Student: The target is a bacterial methylmalonyl-CoA epimerase, with this sequence: MKIKRIAHIGVAVADSEKASQFYTDMLGLSLESNEMVGELQVHFVPVGGTNIELCQSTTEDGVIAKWIAKRGEGVQHVAYEVEDIDAALEELKAKGVPLLDQTPRLGAHKARIAFIHPKATNGVLTELCEYPKDH

The starting minibinder is: MTPEELVEEAKKLPEDEALKKLIAFANEVAENNPDFRGLSKDTIYERLPFAAMDLYDEGITPAEAAEKVFFN

Computed backbone of the complex, before any changes:
Amino acid sequence: MKIKRIAHIGVAVADSEKASQFYTDMLGLSLESNEMVGELQVHFVPVGGTNIELCQSTTEDGVIAKWIAKRGEGVQHVAYEVEDIDAALEELKAKGVPLLDQTPRLGAHKARIAFIHPKATNGVLTELCEYPKDH
Amino acid sequence: MTPEELVEEAKKLPEDEALKKLIAFANEVAENNPDFRGLSKDTIYERLPFAAMDLYDEGITPAEAAEKVFFN
Repeated sequence: MKIKRIAHIGVAVADSEKASQFYTDMLGLSLESNEMVGELQVHFVPVGGTNIELCQSTTEDGVIAKWIAKRGEGVQHVAYEVEDIDAALEELKAKGVPLLDQTPRLGAHKARIAFIHPKATNGVLTELCEYPKDH
Repeated sequence: MTPEELVEEAKKLPEDEALKKLIAFANEVAENNPDFRGLSKDTIYERLPFAAMDLYDEGITPAEAAEKVFFN
């Protein structure tokens, strides 16, 4: 497979709007967008082609709320952009890498995404993603 | 298969077999049964990686992971 870049770093936060203010006001970065992704409020902060994704659960029993309750706020996952996610997943399956997604599914920004089981990555929850060519 | 049956089977299987069944069932439901028992496919897909992290660093069982995916 060909890894193009780190596409984004997902950060679990209790309040994504407040968390974004550090990046805009202290680091001088720009907020690209904020949007709902499922039950999550996500603020997107681009940095040299990589997005910092500040993820907040909007429900009490949401996955980020539960993550924070157990682990605190912080880096939650890393995403690698691949040129062809279907070919990448087939290659990983052939190498015996455990996958959480057997086929790509829809993620933010119309990306096709898949997660790797954290036992393969030393506990770093890892995503592969492919963006539409006309994105 | 139902989520209740998956949980009960996962208690009886070796860990790696139970995990493979959980992943296969979650992917099948998400792809083929929109709004399964009030769970959207997006909800199932969001919960599965988090349940996998709990397996990895907290040592929960695959049956407990299945409960987190389907019963929260």

All structures and binding outcomes here are computed predictions, and none has been measured.

Student: A52->P in the binder: good idea or bad idea for binding?

Tutor: Bad idea; predicted binding drops. A52, in the binder's third helix, nestles against the target's L100, H117 and P118. With proline, no reliable complex emerges. Proline lacks the backbone NH that a helix uses for hydrogen bonding, so it may distort this stretch.

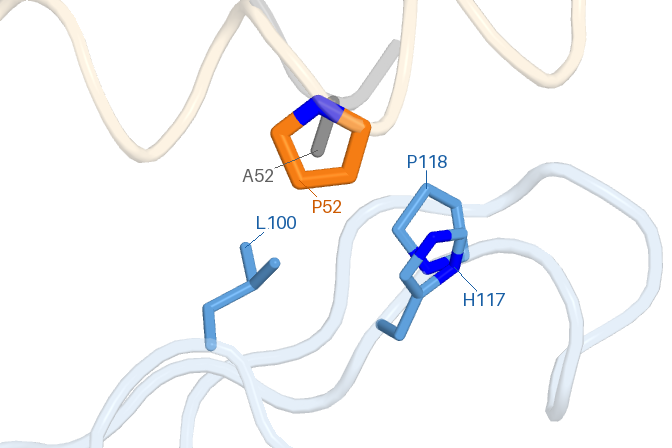
A52->P beside target L100, H117 and P118, with the old side chain gray, the new one orange and target residues blue. Each close-up shows one of several predicted models, with close polar atoms joined by dashes; only those that persist from model to model count as bonds in the text.

Student: Does R47->I bring about stronger binding than the baseline, our best design so far?

Tutor: No, predicted binding weakens. R47, on the same helix, only grazes target V63, yet the isoleucine variant has no trustworthy docked position. So faint a contact doesn't explain the loss.

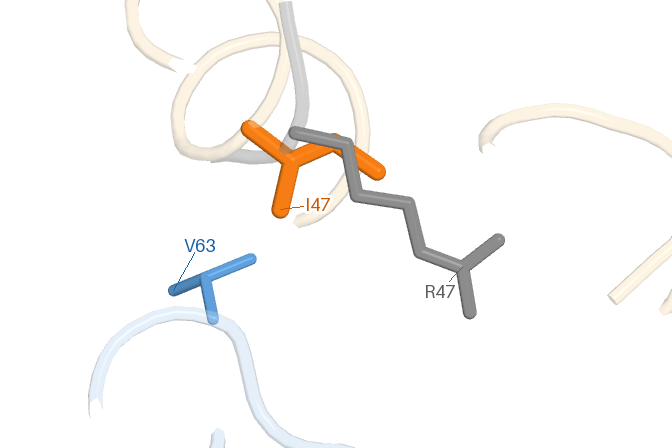
R47->I near target V63, with the variant laid onto the earlier design's pose.

Student: Would you label N27->S a gain, a loss or neutral?

Tutor: Neutral, as modelled. N27, in the second helix, hydrogen bonds to the backbone of target L100 and Q102. The shorter serine keeps no consistent contact, so those bonds appear dispensable in this design. The baseline keeps N27.

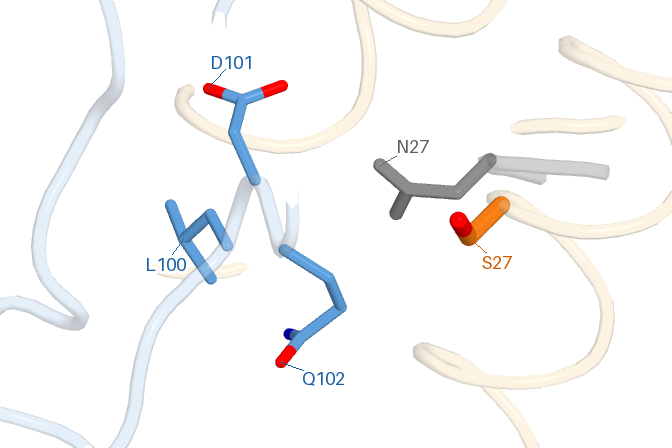
N27->S beside target L100, D101 and Q102.

Student: What is the impact of N27->S/Y56->D on binding strength?

Tutor: Predicted strength decreases, and the binder can't be placed with confidence. Besides N27's bonds, this removes a third-helix tyrosine that lies against target P118, K119, N122 and G123 and hydrogen bonds to G123's backbone. Since N27->S alone is neutral, suspicion falls on Y56->D, though the swaps could act together.

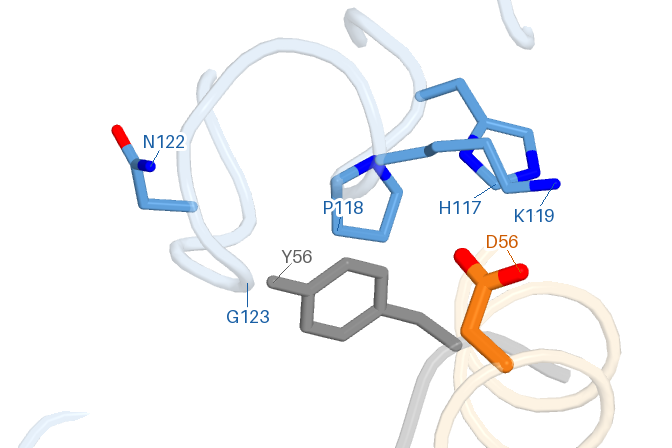
Y56->D with target H117, P118, K119, N122 and G123.

Student: Is I23->S a good idea or a bad one?

Tutor: A good one; predicted affinity rises sharply. I23, in the second helix, simply rests on target L100. Serine keeps that contact and hydrogen bonds to Q102 and the backbone of L99. A small hydroxyl side chain seems to suit this loop, whose polar groups isoleucine cannot satisfy.

Contacts shift elsewhere too. Binder E15 gains a salt bridge to target K119, N27 bonds to target D101, and F50 meets target K66, while the binder's P49, M53 and Y56 lose some packing. The benefit may therefore be partly a resettling of the interface. This becomes the baseline.

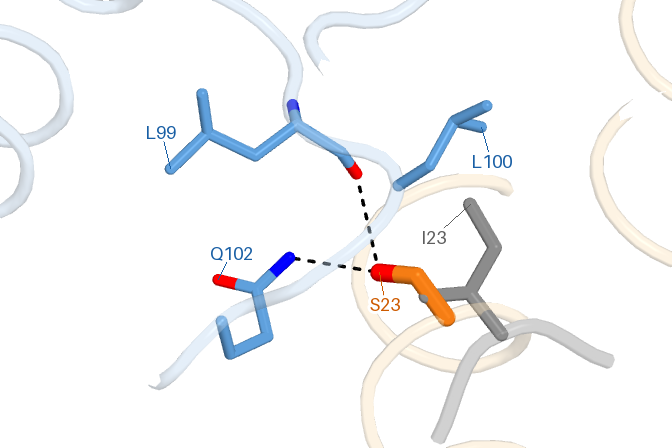
I23->S beside target L99, L100 and Q102.

Student: Does L55->Q bind more strongly than that new baseline?

Tutor: Yes, stronger binding is predicted. L55, in the third helix, hardly reaches target H117. Glutamine lies against the histidine and hydrogen bonds to it, while binder Y56 regains contact with target P118. The amide probably helps by giving the ring a polar partner that leucine can't supply. Q55 joins S23 in the baseline.

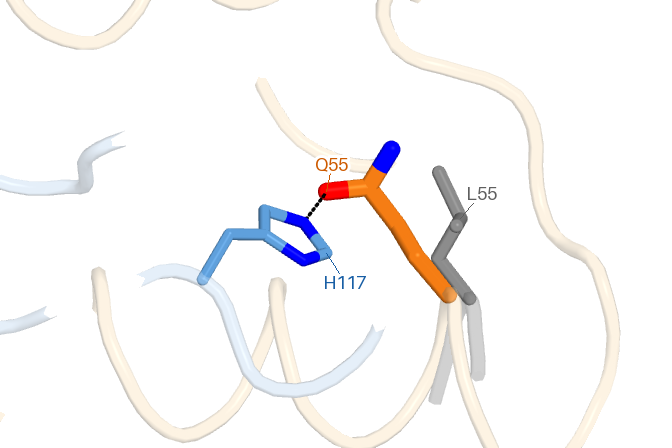
L55->Q beside target H117.

Student: Gain, loss or neutral for L19->E?

Tutor: A large predicted loss. L19, in the second helix, leans on target H117. Glutamate instead contacts target K119 and forms a salt bridge with it, but binder E15 loses its own bridge to that lysine. Binder K68 also ends up near the like-charged target K70. The swap seems to give up useful nonpolar packing merely to exchange one salt bridge for another.

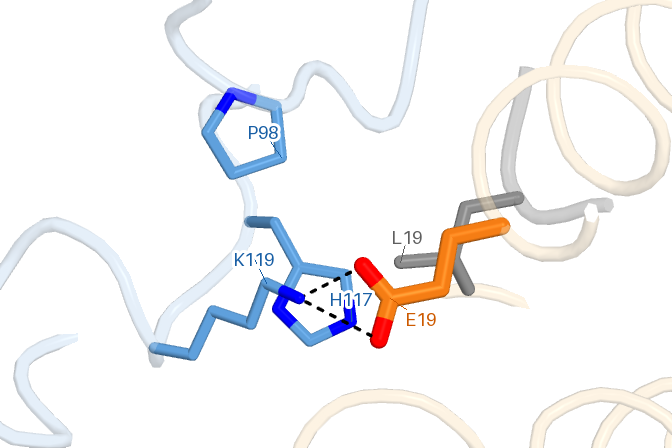
L19->E with target P98, H117 and K119.

Student: How does A52->W affect binding strength?

Tutor: It decreases steeply in the prediction. Of alanine's target neighbors, L100, H117 and P118, tryptophan keeps only L100. Binder L48 and P49 come off L100, and S23 loses its bond to the target's L99 backbone, although M53 and Y56 pick up contacts. The bulky ring likely wedges the surfaces apart. Taken with the proline result, this suggests the position needs something both small and comfortable in a helix.

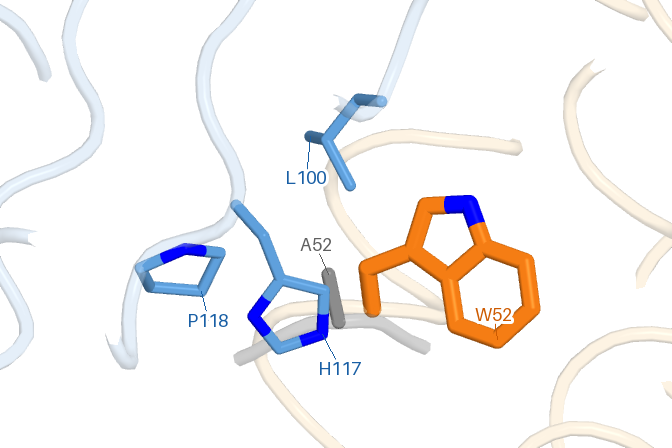
A52->W against target L100, H117 and P118.

Student: F50->N: good idea or bad?

Tutor: Neither, really. Predicted binding holds steady. F50, in the third helix, sits against V63, K66 and W67 on a target helix. Asparagine only brushes those residues and R71, and binder E46 comes near the like-charged target E39. The aromatic packing looks substantial but apparently adds little overall. F50 stays.

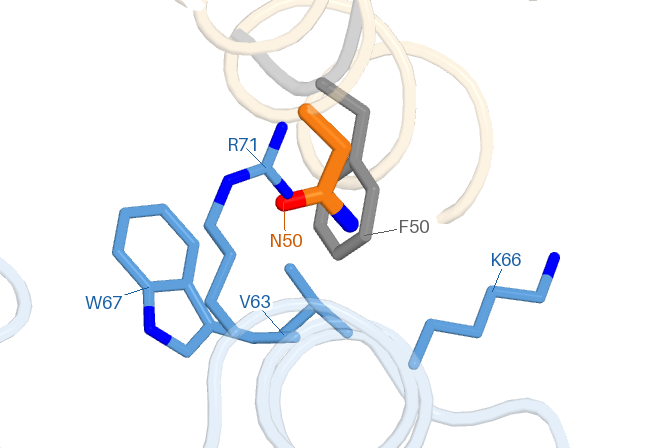
F50->N facing target V63, K66, W67 and R71.

Student: Does L48->G/D54->N improve on the baseline?

Tutor: No, predicted binding weakens greatly, and no dependable complex is found. Both positions are in the third helix, where L48 presses on target L100 and D54 forms a salt bridge with target K70. Glycine removes the hydrophobic side chain and may loosen the helix, while asparagine removes the charge. Either could matter, and this trial can't separate them.

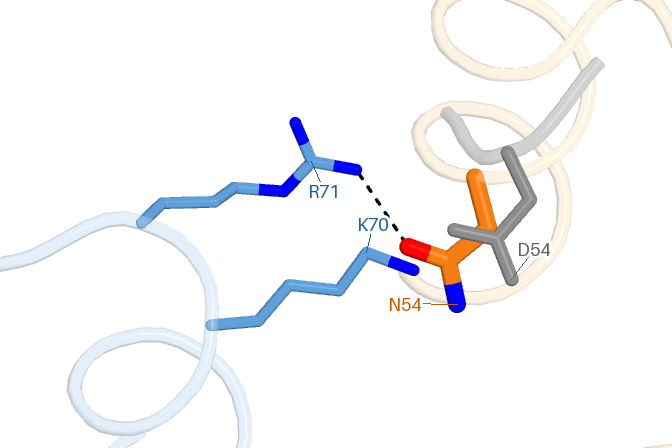
D54->N near target K70 and R71.

Student: How would you label Y45->H/P49->A?

Tutor: A predicted gain. In the third helix, Y45 lies against R105 on a target strand, and histidine keeps that packing while adding a hydrogen bond. P49 contacts target L100 and L125, which alanine only skims. Binder N27 also loses its bond to target D101.

The new bond may help, or replacing proline may give a more regular helix. Neither swap is tested alone, so the credit stays with the pair, and both enter the baseline.

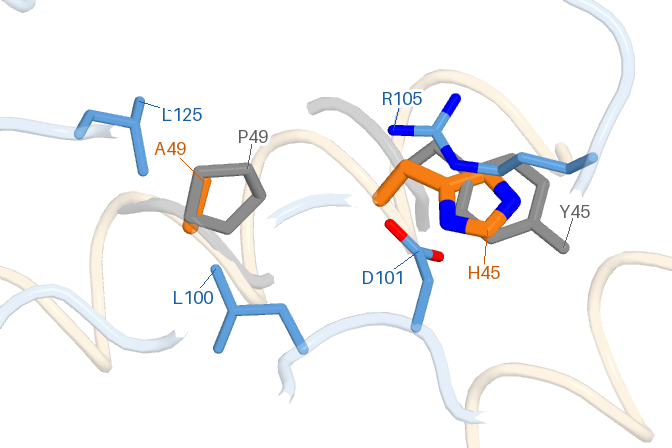
Y45->H/P49->A with target L100, D101, R105 and L125.

Student: What does E46->D do to binding strength?

Tutor: Predicted strength is essentially unaffected. E46, in the third helix, rests on target V63, and the shorter aspartate does too. Binder D16 gains a salt bridge to target K119 and N27 touches target D101, without a clear benefit. The baseline keeps E46.

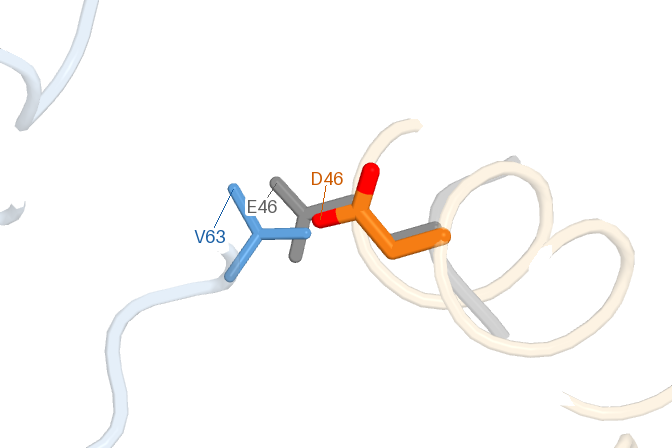
E46->D beside target V63.

Student: And Y56->D on its own, good idea or bad?

Tutor: Bad idea; modelled affinity falls. In this baseline, the tyrosine covers target P118, K119, N122 and G123 and hydrogen bonds to N122's backbone. Aspartate retains only P118 and forms no salt bridge with K119. A broad ring seems to cover this surface in a way a short acid cannot, which supports the earlier suspicion about N27->S/Y56->D.

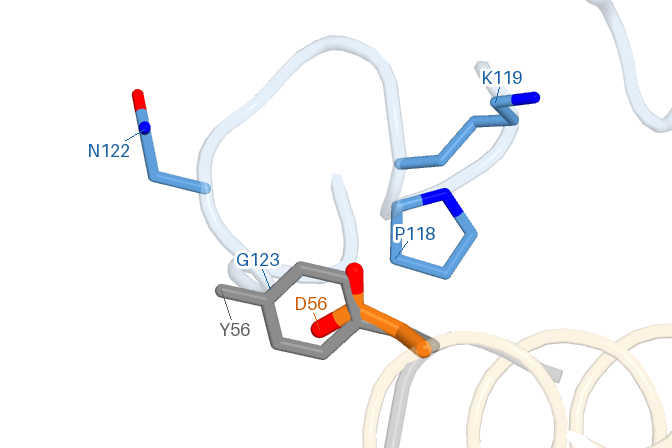
Y56->D with target P118, K119, N122 and G123.

Student: Does E46->Q strengthen binding?

Tutor: No; predicted binding about matches the baseline. Glutamine sits on target V63 just as glutamate does. With the aspartate result, this suggests that neither the charge nor the exact length matters much here. E46 stays.

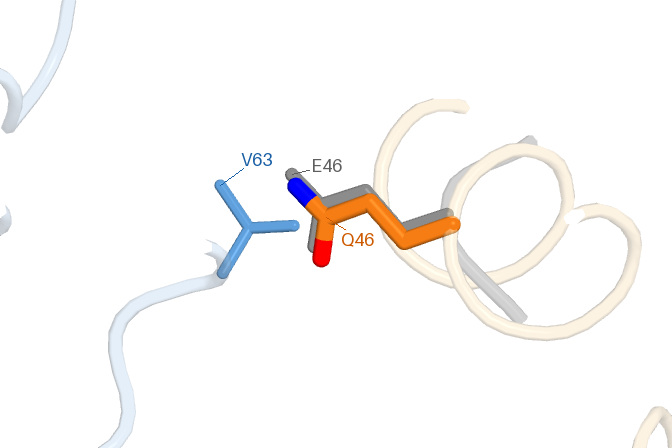
E46->Q beside target V63.

Student: Is K20->R/E58->Q a gain, a loss or neutral?

Tutor: Neutral, by the prediction. At position 20, in the second helix, lysine and arginine alike only graze target Q102. In the third helix, E58 forms a salt bridge with target K70, which glutamine reduces to a glancing contact. That bridge looks expendable, perhaps because binder D54 also serves the lysine, though the swaps could be offsetting each other. Neither is kept.

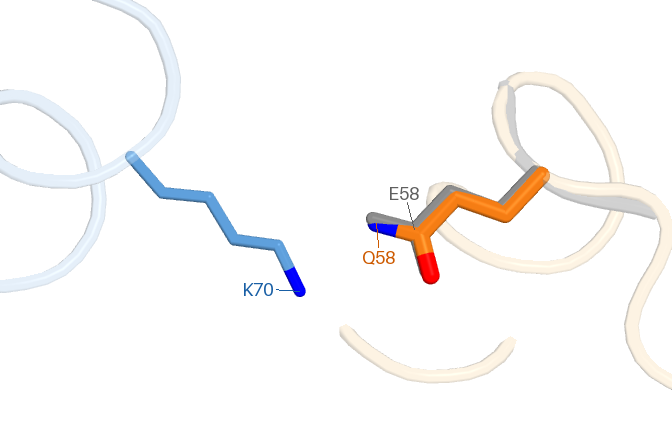
E58->Q near target K70.

Student: What is the impact of S23->D?

Tutor: Predicted binding strength decreases sharply. Serine touches target L100 and bonds to Q102 and the L99 backbone. Aspartate instead lies against D101 and Q102, bonding to Q102's backbone but putting its negative charge next to that of D101. Binder N27 loses its bonds to the target backbone, H45 loses its bond to target R105, and R47 comes near the like-charged target K66.

Repulsion from D101 plausibly shifts the binder. Aspartate also cannot donate a hydrogen bond through its charged side chain as serine's hydroxyl can. S23 stays.

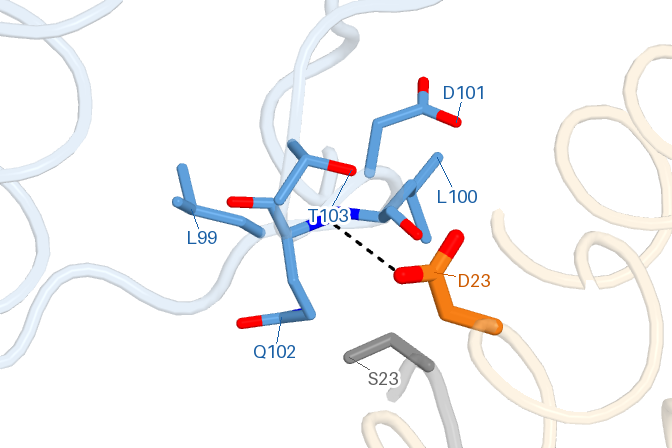
S23->D with target L99, L100, D101, Q102 and T103.

Student: Which design comes out best overall?

Tutor: The one carrying I23->S/Y45->H/P49->A/L55->Q. It has a confidently modelled interface and is predicted to bind far better than the start. Its sequence is: MTPEELVEEAKKLPEDEALKKLSAFANEVAENNPDFRGLSKDTIHERLAFAAMDQYDEGITPAEAAEKVFFN

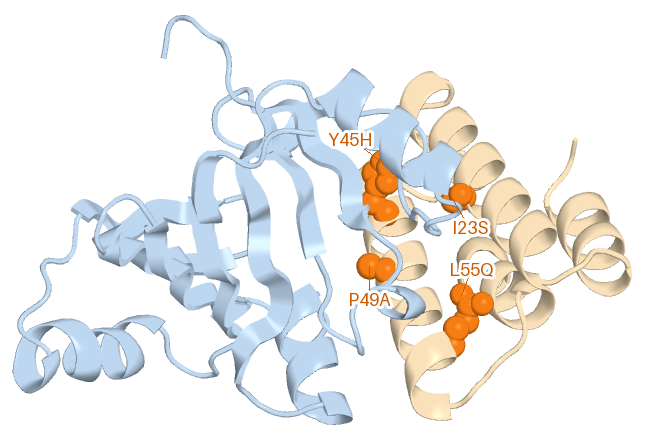
The whole final complex, with the target pale blue, the binder pale orange and the side chains that differ from the start as orange spheres.

Student: So what does this target want from a binder?

Tutor: The predictions favor a binder whose second and third helices fit closely against the target's loops at L99 to Q102 and H117 to G123. At binder position 23, they favor a small, uncharged hydrogen bond donor, with serine far ahead of isoleucine and aspartate. They favor alanine at 52, tucked against target L100, H117 and P118, glutamine at 55 to bond with H117, and tyrosine's broad ring at 56. Histidine at 45, facing target R105, is favored together with alanine at 49.

Leucine at 19 and arginine at 47 are worth keeping, although the arginine's role is unexplained. So are L48, on target L100, and D54, whose charge complements target K70 and R71, on the evidence of their joint replacement. Binder positions 27, 46 and 50 tolerate the substitutions tried, as do 20 and 58 together.

The predictions argue against proline or bulk at 52, an acid at 23 beside target D101, and trading the packing at 19 or 56 for a negative charge, even with target K119 close by.